# Side-chain swaps in an antibody Fv modelled against a PqqD family chaperone

The target was a PqqD family peptide modification chaperone, or possibly one domain of it.

Target sequence: MMKNDRNVLEMIPVRNEKILWEVKEDKVLLTINRDRTFDRLMNKLFKTPLKTTVELEEFGSFVWQKCDGTNTIGDLSNLLEENFGEKAHPVLERLLIYMKSLRENNFIHLK

Starting heavy (VH) and light (VL) chains, each numbered sequentially: VH: EVKLLESGPGLVAPSESLSITCTISGFSLTDYGVSWIRQPPGKGLEWLGVISHEGYTVFNSLFKSRLSITRDNSKSQVFLEMDSLQTDDTAMYYCAKLNDALAMEYWGQGTSVTVSS VL: EIVMTQSPKFMSTSIGDRVNITCKATQNVGRSLTWYQQKPGQSPQALIFLASLPMTGVPARFTGSGSGTDFTLTINNVKSEDLADYFCLQGGGDSLTFGSGTKLEIK

Predicted complex (target, then binder):
Amino acid sequence: MMKNDRNVLEMIPVRNEKILWEVKEDKVLLTINRDRTFDRLMNKLFKTPLKTTVELEEFGSFVWQKCDGTNTIGDLSNLLEENFGEKAHPVLERLLIYMKSLRENNFIHLK
Amino acid sequence: EVKLLESGPGLVAPSESLSITCTISGFSLTDYGVSWIRQPPGKGLEWLGVISHEGYTVFNSLFKSRLSITRDNSKSQVFLEMDSLQTDDTAMYYCAKLNDALAMEYWGQGTSVTVSS
Amino acid sequence: EIVMTQSPKFMSTSIGDRVNITCKATQNVGRSLTWYQQKPGQSPQALIFLASLPMTGVPARFTGSGSGTDFTLTINNVKSEDLADYFCLQGGGDSLTFGSGTKLEIK
Repeated sequence: MMKNDRNVLEMIPVRNEKILWEVKEDKVLLTINRDRTFDRLMNKLFKTPLKTTVELEEFGSFVWQKCDGTNTIGDLSNLLEENFGEKAHPVLERLLIYMKSLRENNFIHLK
Repeated sequence: EVKLLESGPGLVAPSESLSITCTISGFSLTDYGVSWIRQPPGKGLEWLGVISHEGYTVFNSLFKSRLSITRDNSKSQVFLEMDSLQTDDTAMYYCAKLNDALAMEYWGQGTSVTVSS
Repeated sequence: EIVMTQSPKFMSTSIGDRVNITCKATQNVGRSLTWYQQKPGQSPQALIFLASLPMTGVPARFTGSGSGTDFTLTINNVKSEDLADYFCLQGGGDSLTFGSGTKLEIK
């Protein structure tokens, strides 16, 4: 049985509100608090409260800023094409992979 | 612009010690750690150790009895010391900037060390 | 100690092909996995971090996937400049450990 509960293009990515972020030199910089209990090497290297800083590249920075709960994945695909043109190609395949990556890292959720 | 540059002795006699200096620019050692890696000729990468931005060190267990990593933040330098070199310690030695996700974003060009009589 | 096993050791491919390179960890490393490319005569360069996030400047044809113990680097539409050795690096244990490496050759 092929089960397709929703068209993925209709899903709406929303940033995880617990992640602080800012724009620096046209790139998004995420700041994530880490749970010390499960990061063995990090606990040996750092004694102050753990924060992980993640810099998103140009494509990811654009996408992140648009994951505000107002854009479907289809909308994001169109916005990427409009903003980057050929540089974003293949737009939809690339976007879907990136959305999966953000979700697996708990940076966004899909509603 | 981030840069790292390794400077070492080139040739070391067996049983002697190795000292390599990593000089950095474009970031502060109080913000990011530096990792040391080596690559024997024609072989893969071997992680040696790291010094964090807070000054703590962790070493590869295979090397930790022979390794010391220290730094001088005011000179933007990190130092690798390795004792009791043998011919199988012949390798390219690299330093690299370590980010908060434990990725080595920027690498030096490496310095070649040959251990030979 | 976490051992990282890469497959294949060697791969010969044609321009335009899709290539998959895998790393398998002996213990769960979460998403703390970075992929590196080392072109002949050059220092390694980071491609993908946190298993799947691209580094700045990395072409879109490089993607990473997986979590836990099984990770894949995929190169779509291989180009001649992709001739290199590829390494994974885990950071989920007590230390950093590189994978054994994959040499990619272009026919």

All structures and binding outcomes here were computed rather than measured.

Round 1. The first swap was A to T at heavy position 101, where alanine grazed target T52. Judged against the starting design, the variant's predicted hold was firmer, and it became the running best. Threonine brushed target T52, T53 and V54, so its branched side chain may have fitted this strand better.

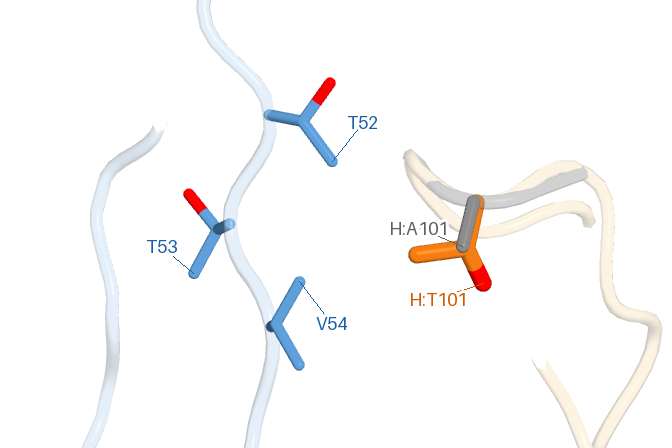
Heavy A to T at position 101 beside target T52, T53 and V54, with the old side chain gray, the new one orange and target residues blue. Only one of the repeated predictions is pictured each time, with dashes for its possible hydrogen bonds; the text goes by what most predictions agree on, which may be fewer bonds.

Round 2. E to Y at heavy position 54 replaced a residue that lay against target F46 and T48 and hydrogen-bonded to T48 and the K47 backbone. The variant appeared in the model to underperform the running best by far. Tyrosine met target L45, K47 and the K44 backbone, but the pose shifted and heavy S52 lost its L45 backbone bond and F46 contact. The ring was probably too bulky for the original arrangement.

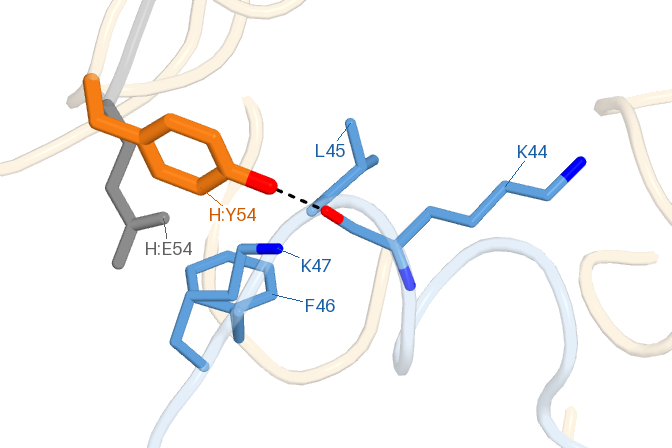
Heavy E to Y at position 54 near target K44 to K47, with the old binder overlaid on the new pose.

Round 3. L to Y at light position 53 changed a side chain resting on target Y98. The predicted consequence was greatly weakened binding. No reliable pose emerged, perhaps because tyrosine could not fit against that helix.

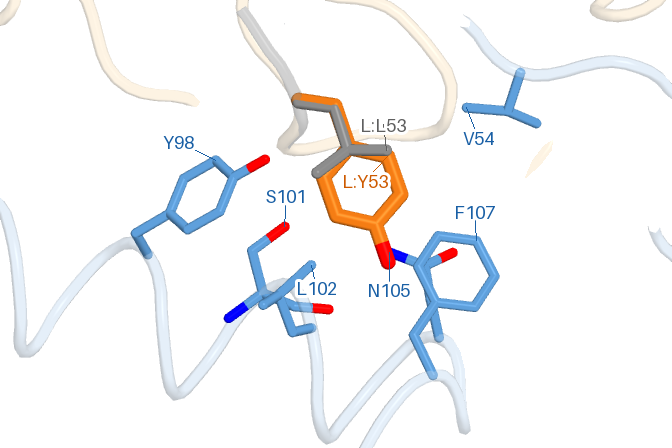
Light L to Y at position 53, overlaid on the earlier pose near target Y98, S101 and L102.

Round 4. R to Q at light position 31 altered a residue that formed a salt bridge with target E104 and a hydrogen bond with N105. On predicted binding, the advantage went to the running best. Glutamine only skimmed both residues, suggesting that arginine's charge and reach mattered.

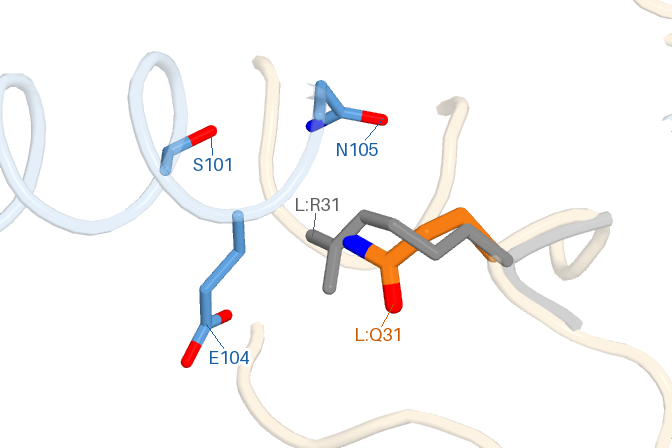
Light R to Q at position 31 with target S101, E104 and N105.

Round 5. L to D at heavy position 102 replaced a contact with target L41 and M42. Against the running best, the variant likely lost heavily on computed binding. The model could not place it confidently, plausibly because burying a charge against these nonpolar residues was costly.

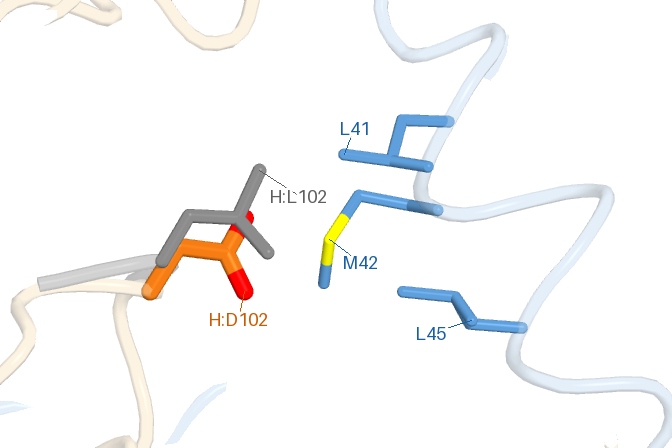
Heavy L to D at position 102, overlaid on the earlier pose near target L41, M42 and L45.

Round 6. G to F at light position 91 added a side chain where there was no steady target contact. Modelled binding was much weaker than the running best's. Phenylalanine merely grazed target R34, F38, D39 and L41, and may have crowded the loop without finding a pocket.

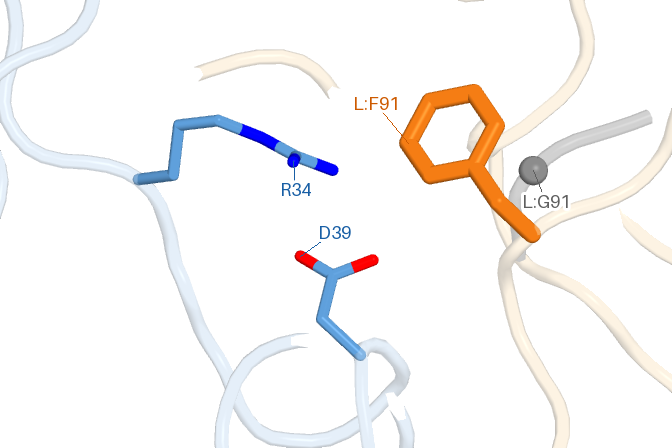
Light G to F at position 91 with target R34 and D39.

Round 7. Three swaps came together: G to L at heavy position 33, D to S at heavy position 100, and S to N at light position 32. Only D100 had steady contacts, resting on target T52 and hydrogen-bonding to R34 and the T53 backbone. The variant's predicted hold was firmer than the running best's, and all three swaps were carried forward. Heavy L33 packed against target M42, L45 and F46, while heavy S100 kept the T52 and T53 contacts. Light N32 bonded to the target F38 backbone, and light N28 gained contact with F38. Both added nonpolar burial and the new hydrogen bond could have helped, but no swap was isolated.

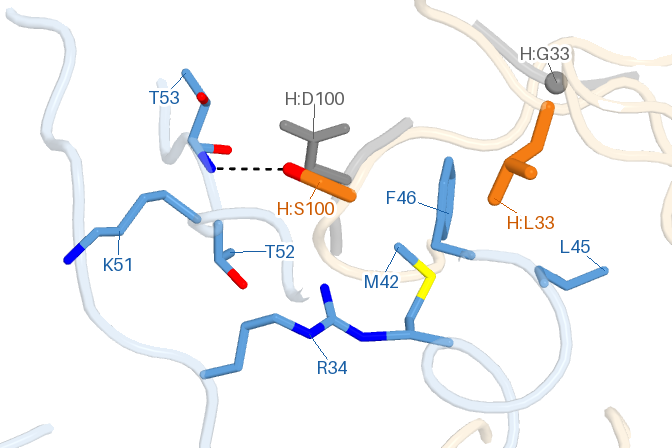
Heavy D to S at position 100 and G to L at position 33, with target R34, M42, L45, F46, T52 and T53.

Round 8. Y to G at heavy position 56 removed a ring lying against target L45 and K47. The variant was predicted to outbind the running best and replaced it. Glycine scarcely reached L45. Heavy E54 regained target F46 and heavy L102 regained L41, both lost in round 7, but heavy S52 lost its L45 backbone bond and light D94 its K44 salt bridge. These trades did not clearly explain the gain, although the loop may have settled more easily.

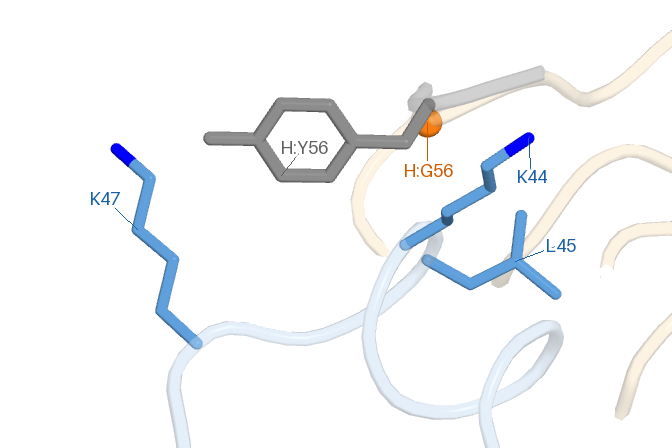
Heavy Y to G at position 56 with target K44, L45 and K47.

Round 9. The swaps were S to Y at heavy position 100, R to Y at light position 31, and D to Q at light position 94. Serine contacted target R34, T52 and T53, arginine held E104 and N105, and aspartate paired with R40 and touched K44. The computed consequence was severely weakened binding. No dependable pose was found. Added bulk and the removal of two salt-bridging charges were possible causes, but could not be separated.

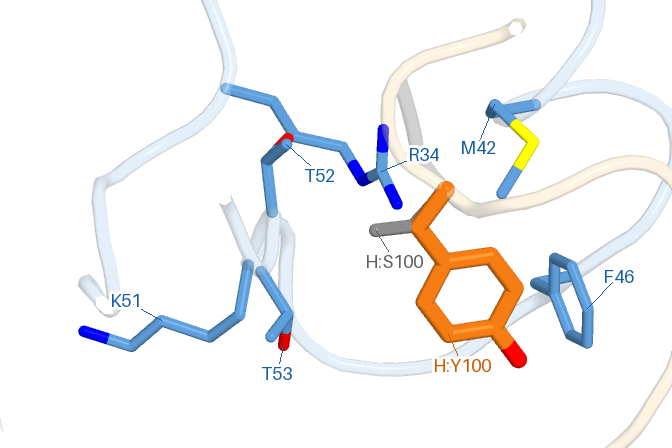
Heavy S to Y at position 100, overlaid on the earlier pose near target R34, T52 and T53.

Round 10. H to N at heavy position 53 changed a residue packed against target F46. Predicted binding roughly tied with the running best, which stayed in place. Asparagine made only slight contact with F46, suggesting that histidine's packing contributed little.

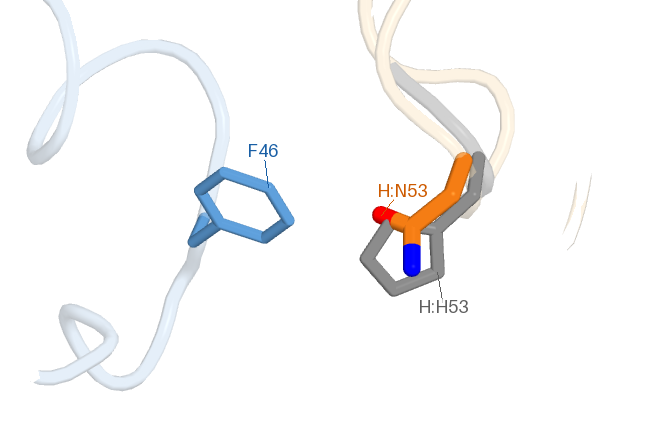
Heavy H to N at position 53 beside target F46.

Round 11. N to T at heavy position 99 involved a residue without steady target contact. The variant likely tied with the running best on modelled binding and was not kept. Threonine also stayed clear of the target. Heavy W47 gained contact with target L41 while heavy E105 approached the like-charged target E55, effects that may have offset each other.

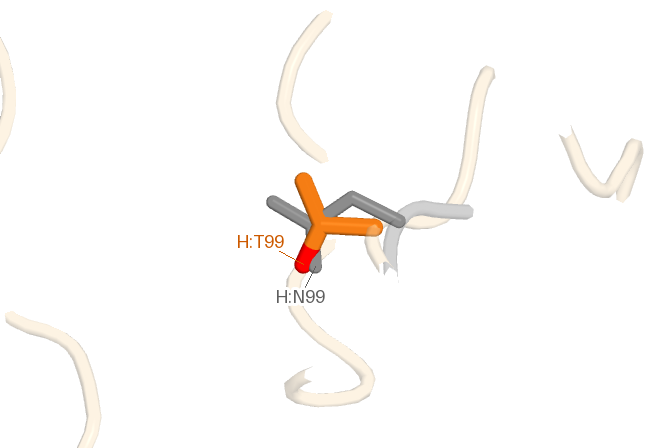
Heavy N to T at position 99, with no target residue close enough to draw.

Round 12. L to I at heavy position 29 changed another residue with no regular target contact. Predicted binding was about equivalent, and the running best stood. Isoleucine made no steady contact either, as might be expected of a conservative swap outside the interface.

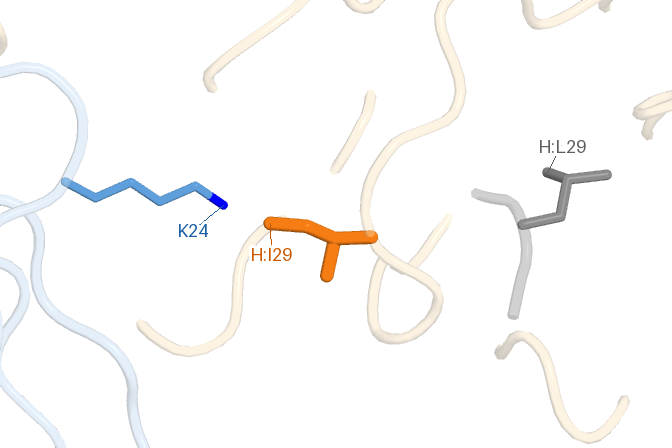
Heavy L to I at position 29 with target K24, the old binder overlaid on the new pose.

Round 13. This round combined H to V at heavy position 53, V to W at heavy position 58, and V to L at light position 29. The old residues respectively packed on target F46, lay across L41, K44 and L45, and grazed F38. The variant's predicted hold was far looser than the running best's. Heavy V53 lost contact, light L29 brushed target R36, and heavy W58 covered L41, M42, L45 and F46. The pose shifted, separating heavy L33 from target M42, heavy V50 from L45 and heavy E54 from F46. Tryptophan may have displaced its neighbours, though it was not tested alone.

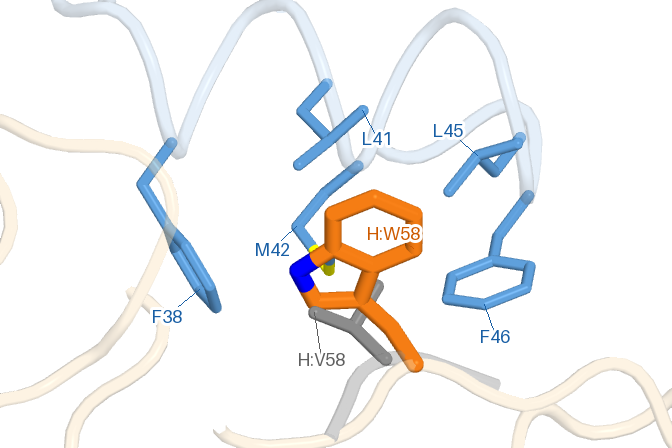
Heavy V to W at position 58 among target F38, L41, M42, L45 and F46, with the old binder overlaid on the new pose.

Round 14. S to E at light position 95 replaced a glancing contact with target L41. In the model, the variant appeared to match the running best, which was retained. Glutamate likewise only brushed L41, its charge apparently finding no partner.

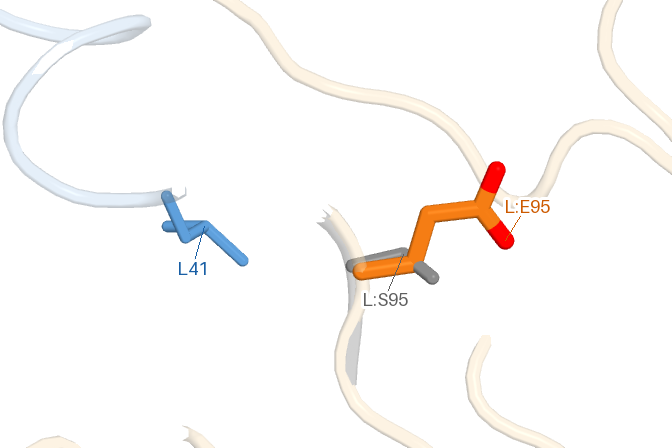
Light S to E at position 95 beside target L41.

Round 15. P to Y at light position 54 altered a residue resting on target E57 and Y98. The predicted consequence was much weaker binding. Tyrosine touched the same residues, so the contacts left the loss unexplained. Proline's rigidity may have supported the loop.

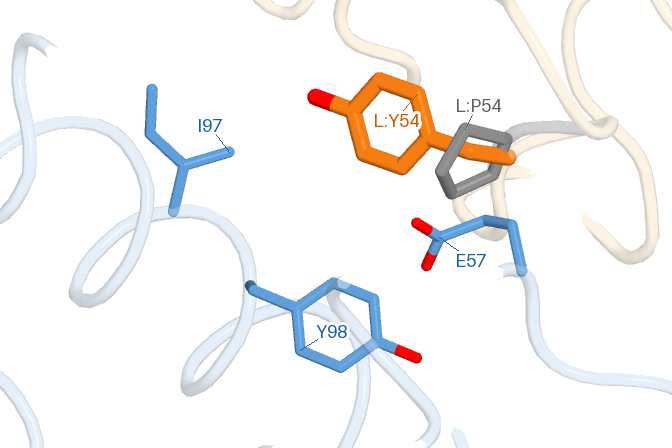
Light P to Y at position 54 with target E57, I97 and Y98.

Round 16. The swaps were L to V at heavy position 33, R to N at light position 31, and G to Y at light position 92. Leucine covered target M42, L45 and F46, arginine held E104 and N105, and glycine skimmed T37, F38 and R40. On computed binding, the running best had a large advantage. Heavy V33 kept only F46, and light N31 only N105. Light Y92 packed against target F38 and R40 and hydrogen-bonded to R40, but light G93 lost its L41 backbone bond and light D94 exchanged its R40 salt bridge for one with K44. Any of the swaps could have contributed.

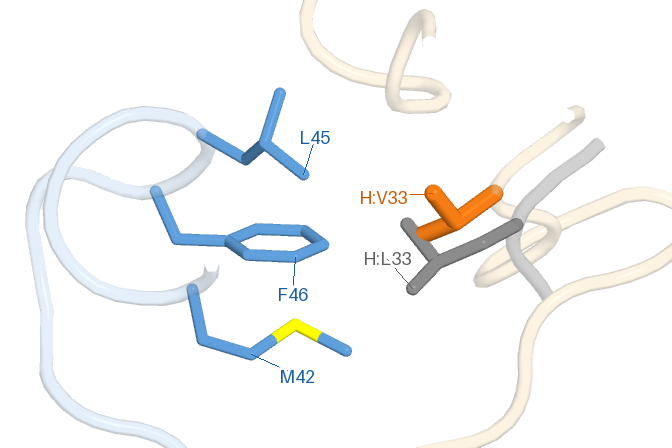
Heavy L to V at position 33 with target M42, L45 and F46.

Round 17. L to I at heavy position 102 accompanied T to L at light position 56 and G to Y at light position 91. The old residues respectively packed on target L41 and M42, hydrogen-bonded to K27, and grazed F38. Against the running best, the variant likely lost by a wide margin on predicted binding. Heavy I102 lay on target V54 instead, light L56 touched K27 and E57 without the hydrogen bond, and light Y91 just reached R34. Heavy S100 also lost its T53 backbone bond. The cause was not isolated, although round 6 had also disfavored a ring at light 91.

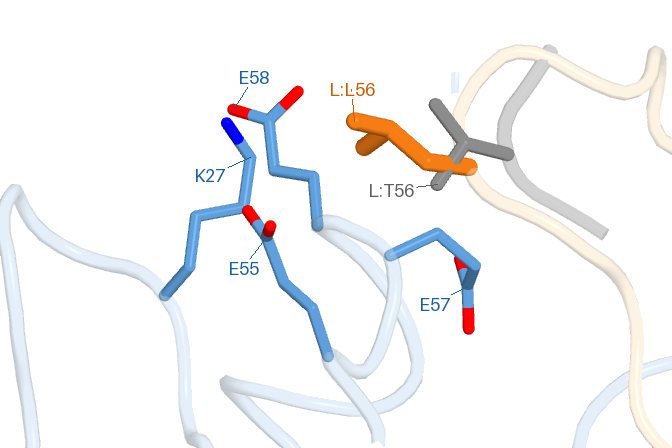
Light T to L at position 56 with target K27, E55, E57 and E58.

Round 18. S to W at heavy position 100 replaced a residue that touched target T52 and hydrogen-bonded to R34 and the T53 backbone. Predicted binding was far weaker than the running best's. No trustworthy pose resulted, as with the tyrosine-containing variant of round 9, suggesting too little room for a ring.

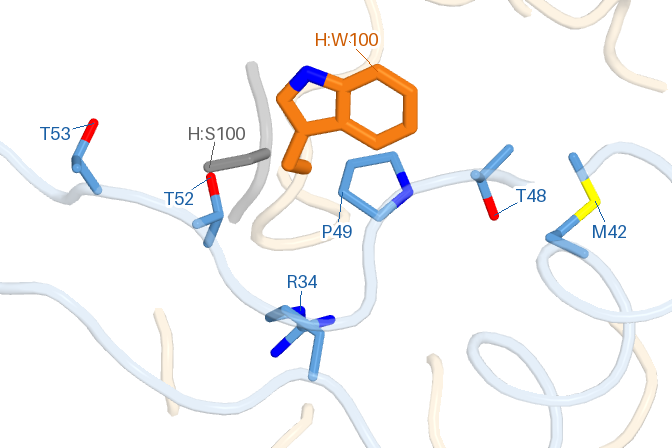
Heavy S to W at position 100, overlaid on the earlier pose near target R34, M42, T52 and T53.

The best design overall came from round 8 and carried heavy L33, G56, S100 and T101 with light N32. Its interface was modelled confidently, and its predicted binding was far better than the starting design's.

Final sequences: VH: EVKLLESGPGLVAPSESLSITCTISGFSLTDYLVSWIRQPPGKGLEWLGVISHEGGTVFNSLFKSRLSITRDNSKSQVFLEMDSLQTDDTAMYYCAKLNSTLAMEYWGQGTSVTVSS VL: EIVMTQSPKFMSTSIGDRVNITCKATQNVGRNLTWYQQKPGQSPQALIFLASLPMTGVPARFTGSGSGTDFTLTINNVKSEDLADYFCLQGGGDSLTFGSGTKLEIK

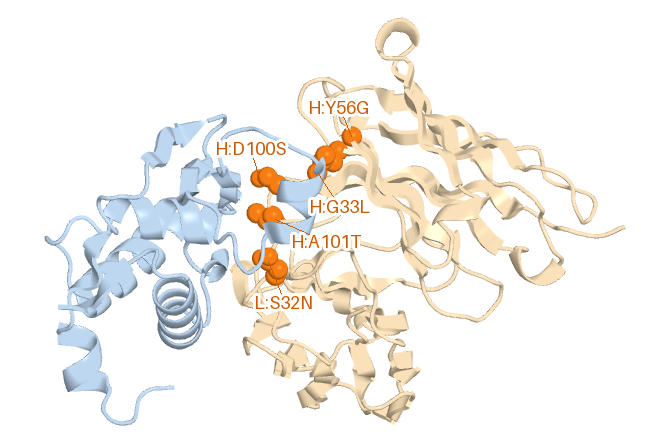
The final complex, with the target pale blue, the binder pale orange and side chains that differ from the start as orange spheres.

The predictions favored moderately sized nonpolar side chains against target L41, M42, L45 and F46, supplied by heavy L33, V50, V58 and L102 and light L96. Along the target's T52 to V54 strand, they favored small polar residues at heavy 100 and 101. Target Y98 was best met by compact light L53 and P54, and E104 and N105 by a long positive side chain, light R31. The favored design also paired light D94 with target R40 and hydrogen-bonded light N32 to the F38 backbone, light G93 to the L41 backbone and light T56 to K27, although none of these was tested alone.

The predictions argued against a negative charge at heavy 102, loss of arginine at light 31, and added aromatic bulk. Every variant that introduced an aromatic ring fared far worse, including single swaps at heavy 54 and 100 and light 53, 54 and 91, whereas removing the ring at heavy 56 improved predicted binding.